# Shaping a minibinder against bleomycin resistance protein

A tryptophan sits beside a proline on a loop of the bacterial bleomycin resistance protein, offering a broad aromatic surface. The site continues across neighbouring strands to a loop that carries a tyrosine. Here we follow a 63-residue minibinder as mutations change its fit to this surface.

Target sequence: MMSNPSHFLMAGALLFAFEVCRMAEILAVQPVLMVRDVARALSFYRRLGFEQTFSDRTRNARYAGIRHGSCELHLQRHDPLEWTYPVDRPTTRFVVDDVDALHANFLKTRIQYLTKPATTPWGTYEFHLQDPDGNGLQFYRDSRD

Starting binder sequence: MRRRYQILARWNLDAKSEEEVEAAERAAARRYPDLGVYAEPAYNPDDEISGALVQLYRKEDDR

The two are predicted to dock like this:
Amino acid sequence: MMSNPSHFLMAGALLFAFEVCRMAEILAVQPVLMVRDVARALSFYRRLGFEQTFSDRTRNARYAGIRHGSCELHLQRHDPLEWTYPVDRPTTRFVVDDVDALHANFLKTRIQYLTKPATTPWGTYEFHLQDPDGNGLQFYRDSRD
Amino acid sequence: MRRRYQILARWNLDAKSEEEVEAAERAAARRYPDLGVYAEPAYNPDDEISGALVQLYRKEDDR
Repeated sequence: MMSNPSHFLMAGALLFAFEVCRMAEILAVQPVLMVRDVARALSFYRRLGFEQTFSDRTRNARYAGIRHGSCELHLQRHDPLEWTYPVDRPTTRFVVDDVDALHANFLKTRIQYLTKPATTPWGTYEFHLQDPDGNGLQFYRDSRD
Repeated sequence: MRRRYQILARWNLDAKSEEEVEAAERAAARRYPDLGVYAEPAYNPDDEISGALVQLYRKEDDR
């Protein structure tokens, strides 16, 4: 911590030193994706290279965790009779190191809704997919030279 | 020179052909005439179009 250059910038703000020295940080985010069938969703995400981290039940699970690298998401069963969400479900955005390599791996998995990698007008190189329940996933990096 | 663009919205639509993807793009452009529209197809494993992704953006300093 002592090698942090920002402590030199705080030298002139002695009155704030007490509050700055006690900073709380958000350490992670774990989105919860609503799915019609957790077992089906686990199978789908496993094909994308995610690993199951836990499940609430061995059979007929209603809640489970998945992880790819350091990124964890949860899957929660949504009652099919209550499935009234519009097609505009939230998109989860993943920052990835090699978009083309990841896309090539996903092509092997028979995803039904997968775009081709492309550079966007706002400066990303990205592709998108939908899981079987319509949850959007974007995988991207910043465009570079 | 680097341009800054601001993403404002995205959504997915059913689409089964390039013509339907282009129609979705035109509909979005008509509804939001002052915004950029970026539309692209999604594909199934048989390389057939299975949807359209539409994204809206604002061009910063593009006036």

Every structure and every shift in binding is a computational prediction, unconfirmed by measurement. Each design adds mutations to the baseline, meaning the best binder so far, and is compared with it. Residues belong to the binder unless marked as the target's.

## The strands along the target's tyrosine loop

We begin with P41T in strand 2 and G51V in strand 3. P41 only grazes target T115, and G51 grazes target Y113. Following these mutations, the target is predicted to be bound far worse than by the baseline. No reliable bound arrangement emerges, so contacts cannot explain the loss. Proline and glycine have unusual backbone preferences that the fold may depend on, and both stay.

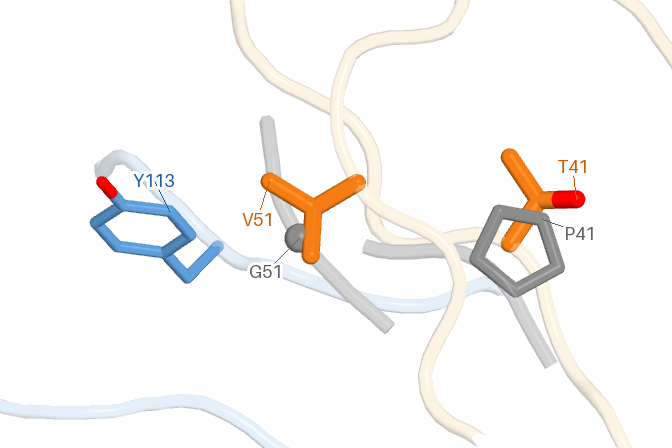
P41T and G51V near target Y113, with old side chains in gray, new ones in orange and target residues in blue. Dashes in these pictures mark polar contacts in a single prediction; the text counts only contacts that most of the models share.

Next come Y43W and S50Y. Y43, in strand 2, forms a backbone-to-backbone hydrogen bond with target L114 and rests against target K116. S50, in strand 3, hydrogen-bonds to the backbone of target Q112 and touches target Y113. Y43W with S50Y: a worse binder in the prediction, and not kept. The model finds no convincing placement. Both side chains grow, so either may crowd this close approach between the backbones.

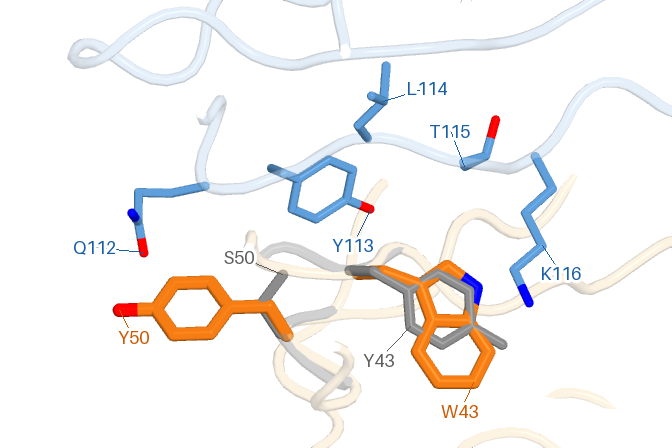
Y43W and S50Y beside target Q112 through K116.

## The central strands and the target's histidine

E40Y and L53Y place tyrosines in strands 2 and 3. E40 touches target T115 and lies near the like charge of target E126, while L53 leans on target H128. This variant brings no predicted gain or loss, so the baseline stands. Y40 contacts target T115, A118 and H128 and hydrogen-bonds to target E126. Y53 retains target H128 and hydrogen-bonds to target T91. The binder also shifts, taking Y5 and I7 off target W122, so the new contacts may merely replace old ones.

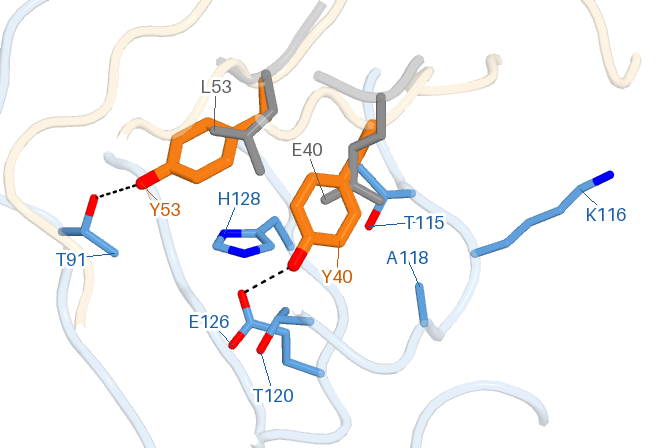
E40Y and L53Y with target T91, T115, A118, E126 and H128.

Now consider Q6R, L13R and Q55H. Q6 in strand 1 and L13 in a loop have no lasting target contact, while Q55 in strand 3 touches target W122 and hydrogen-bonds to target E126. Carrying these mutations, the binder is predicted to bind far better than the baseline, and replaces it.

R6 lies against target W122 and hydrogen-bonds to target Q138, despite the nearby positive charge of target R93. R13 rests on target Y113 and hydrogen-bonds to target Q130. H55 touches target W122 and H128, where a compact ring plausibly suits its aromatic neighbours. The binder shifts too: R4 reaches target P121 and W122 as Y5 and I7 leave that tryptophan, and R10 trades target T91 for a salt bridge with target D88. No single mutation can take the credit.

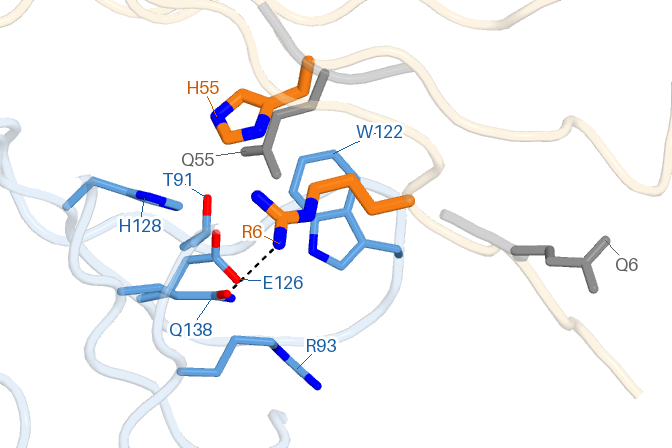
Q55H and Q6R with target R93, W122, E126, H128 and Q138.

L8A in strand 1 and A15P in a loop change residues with no steady hold on the target. Following this pair, the target is expected to be bound better than by the baseline, so both carry forward. Neither new residue engages the target, although N44 picks up a contact with target Q112. The benefit may be indirect, perhaps through a stiffer loop or altered internal packing.

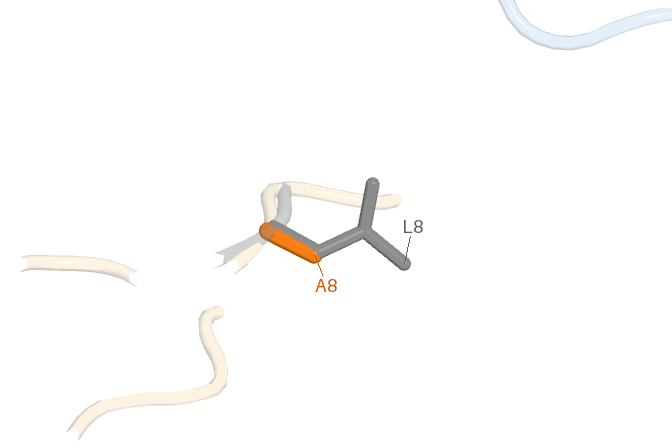
L8A, with no target residue close enough to be drawn.

## Around the target's tryptophan and tyrosine

Y32F changes a loop residue outside the interface, and Y38W changes a strand 2 residue lying against target P121 and W122. Y32F with Y38W: essentially no change in predicted binding, and the baseline stays. W38 keeps those partners and adds target A118 and T120. A larger ring evidently fits, but covering more surface need not improve a design.

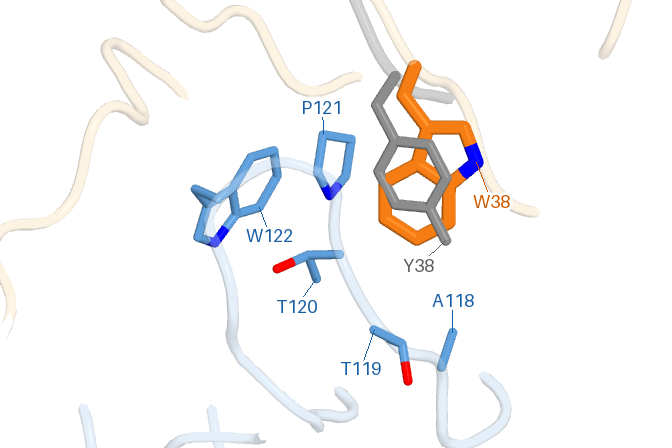
Y38W beside target A118 through W122.

R6Q restores the original glutamine, alongside A42V in strand 2. R6 contacts target W122 and Q138 near target R93, and A42 touches target Y113. The R6Q/A42V variant is computed to bind about equally well and is not adopted. Q6 keeps both contacts without the charge repulsion, suggesting that arginine is not essential here, and V42 still meets target Y113. Elsewhere, gains such as a salt bridge from D46 to target R110 may offset the contacts that N44 and S50 lose.

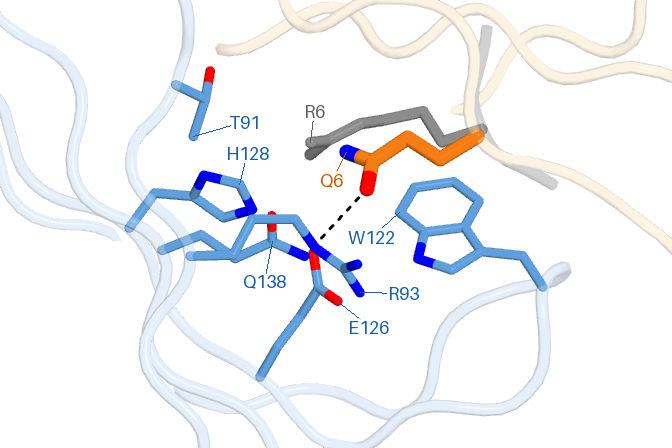
R6Q with target R93, W122 and Q138.

R6L, R10Y and R13H each replace an arginine. R6 contacts target W122 and Q138, R10 only brushes target D88 in this baseline, and R13 engages target Y113 and Q130. Carrying all three, the binder is predicted to bind like the baseline, which we retain. L6 still touches target W122, Y10 has no stable partner, and H13 reproduces the packing and hydrogen bond of R13. These positive charges therefore seem dispensable.

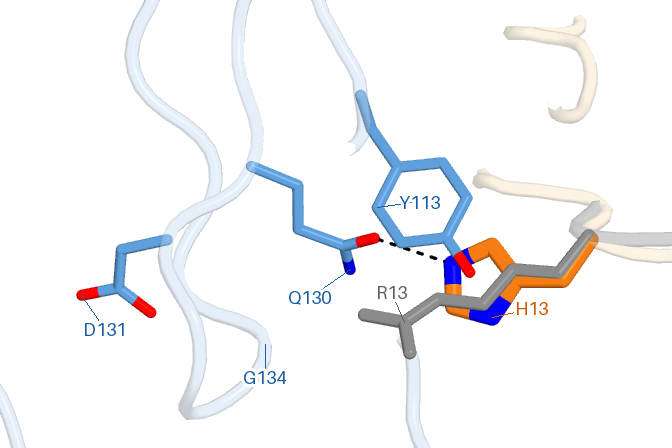
R13H with target Y113, Q130, D131 and G134.

R4A and P45F alter two loops. R4 touches target W122, while P45 nestles against target R110, I111 and Q112. Following these mutations, the target is modelled as bound about as well as before, and neither is kept. A4 reaches target P121 and W122, so a long side chain appears unnecessary. F45 lies against target R110 and forms a backbone hydrogen bond with target I111, possibly compensating for the lost proline contacts.

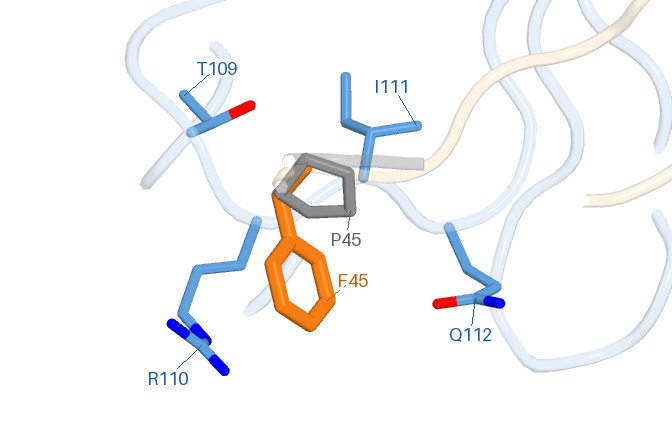
P45F beside target T109 through Q112.

Another design pairs R2Y with P45R. R2 is a loop residue without a regular partner, and P45 again starts against target R110 through Q112. R2Y with P45R: a worse predicted binder, so we set it aside. Y2 finds no partner either, and R45 retains only target R110. Since the design with phenylalanine here holds level, repulsion between the arginines is a likelier cause than losing proline, though R2Y may contribute.

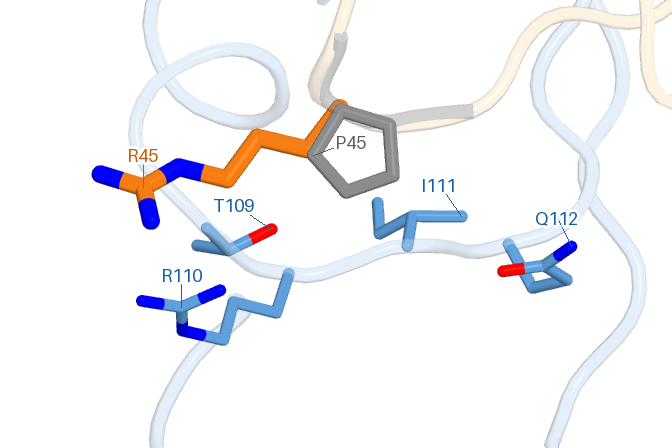
P45R beside target T109 through Q112.

Y38R and H55W change two neighbours of target W122. Y38 also touches target P121, and H55 touches target H128. This variant is one to drop, as it is predicted to bind worse. R38 hydrogen-bonds to the backbone of target T119 but gives up the ring packing. W55 contacts target T120, W122 and E126 while leaving target H128, and E40 loses target T115. The missing ring at 38, the added bulk at 55, or both could be responsible.

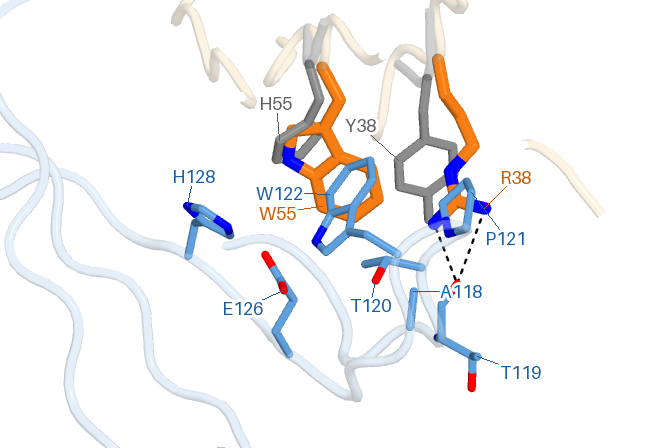
H55W and Y38R with target T119 through W122, E126 and H128.

R6Q returns, now with A42T. As before, R6 contacts target W122 and Q138, and A42 sits on target Y113. Carrying this pair, the binder is expected to bind much like the baseline, which remains in place. T42 keeps target Y113, while Q6 this time has no persistent contact. W11 and L53 gain target G136 and T115 respectively, and N44 loses target Q112. Position 42 appears to accept small branched side chains, polar or not.

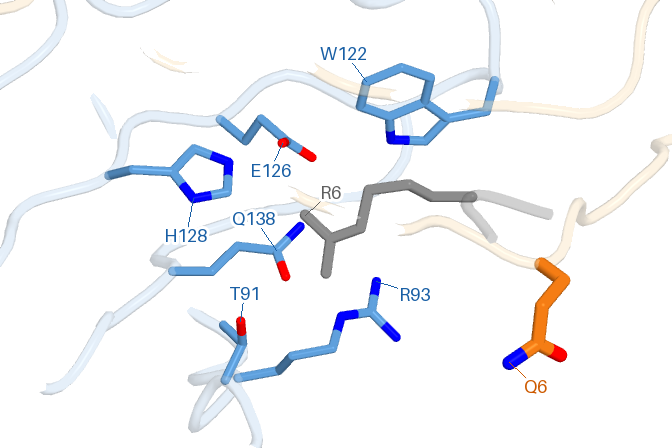
R6Q with target R93, W122 and Q138.

## The binder's sheet and its surroundings

A9S in strand 1 and E25R in helix 1 change residues that make no sustained contact with the target. Following these mutations, the target is predicted to be bound better, and this design becomes the baseline. S9 and R25 also stay off the target, so contacts do not explain the gain. An effect on the fold or on overall charge is possible.

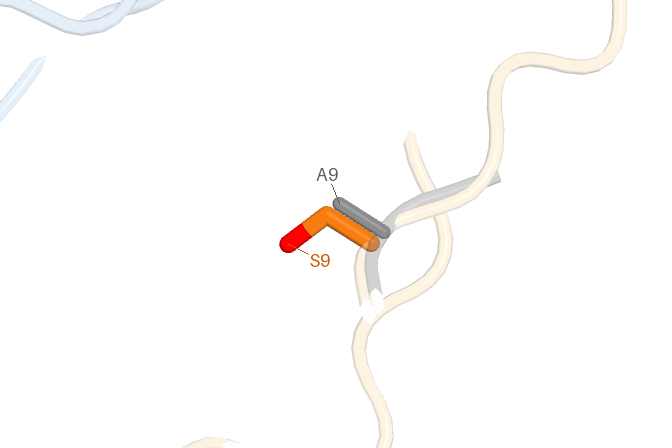
A9S, with no target residue near enough to show.

E40Y now comes with Y57E. E40 touches target T115 near target E126, and Y57, in strand 3, covers target P121 and W122. E40Y with Y57E: a worse binder by computation, and discarded. Y40 touches only target A118, and E57 keeps target W122 but loses target P121. A carboxylate is probably a poor substitute for a ring on this nonpolar patch, although the effect of E40Y is not separated out.

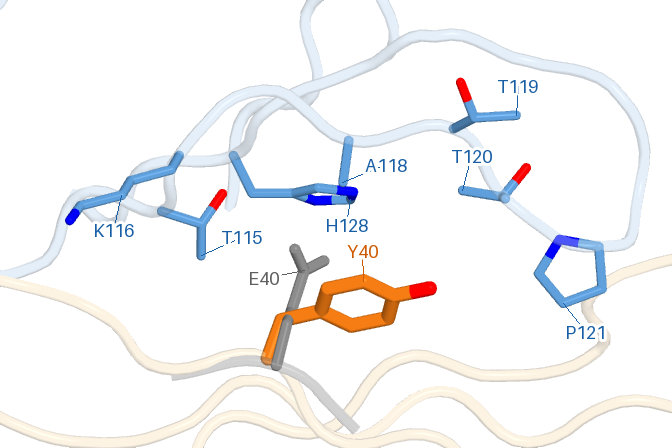
E40Y with target T115, A118 and H128.

E40L and Y57F change the same positions, again starting from E40 on target T115 and Y57 on target P121 and W122. The E40L/Y57F variant is dropped, with weaker predicted binding. L40 merely skims target A118, F57 preserves the ring contacts, and Y38 gains a hydrogen bond to the backbone of target T119. Both weaker designs mutated at position 40 lose its contact with target T115, whereas the level one keeps it. That contact may matter, as may the hydroxyl of Y57.

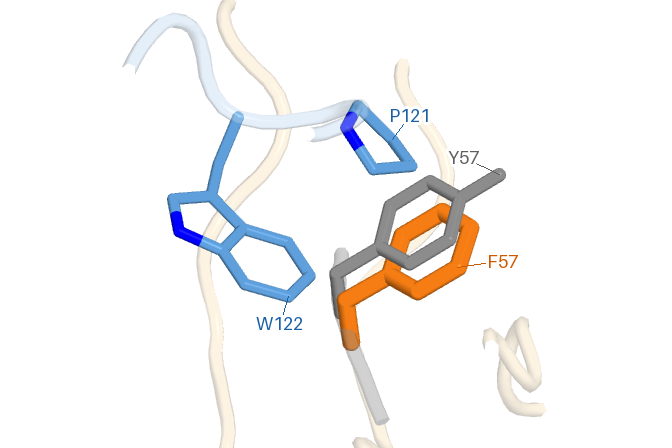
Y57F with target P121 and W122.

R6G, N44H and L53M span the interface. R6 touches target W122, the loop residue N44 touches target Q112, and L53 touches target H128. Carrying these mutations, the binder is predicted to bind far worse than the baseline, and they are rejected. H44 hydrogen-bonds to target Q112 and M53 stays on target H128, but G6 hardly reaches target W122. R4 leaves target P121 and W122 for target R93 and D142, while D61 meets the tryptophan. Glycine may loosen strand 1 where glutamine and leucine do not, though the other mutations could share the blame.

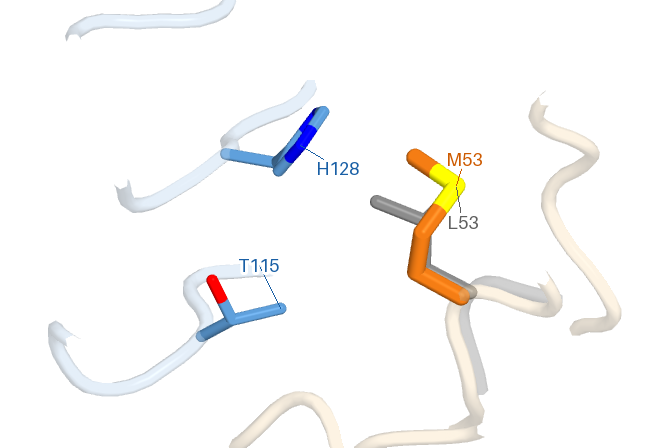
L53M with target T115 and H128.

## The whole interface

The best design combines Q6R, L8A, A9S, L13R, A15P, E25R and Q55H. It has a confidently modelled interface and is predicted to bind far better than the starting binder.

Final sequence: MRRRYRIASRWNRDPKSEEEVEAARRAAARRYPDLGVYAEPAYNPDDEISGALVHLYRKEDDR

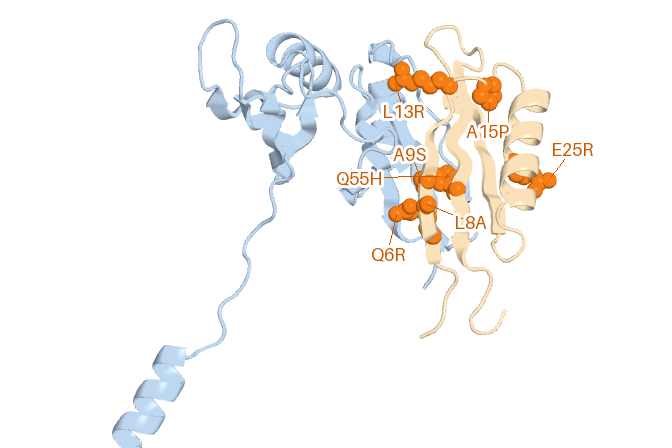
The final complex, with the target in pale blue, the binder in pale orange and side chains that differ from the start as orange spheres.

The predictions favor aromatic rings around target P121 and W122: tyrosine or tryptophan at 38, tyrosine at 57, and a compact histidine at 55 that also meets target H128. In the middle, L53 rests on target H128, E40 touches target T115, and the broad ring of W11 spans target Y113, T115 and H128 through Q130. Position 13 suits arginine or histidine, which can lie on target Y113 while hydrogen-bonding to target Q130.

Along the target's tyrosine loop, they favor keeping the hydrogen bonds from Y43 and S50 to the target backbone, a small residue at 42, and proline or phenylalanine at 45. Positions 4, 6 and 10 appear not to need their charge, and changes outside the interface can help.

Because the mutations come in groups, the cautions are inferences. The predictions argue against replacing P41 and G51 together, enlarging 43 and 50, placing a positive charge beside target R110, trading the rings at 38 or 57 for charged side chains, and putting glycine at position 6.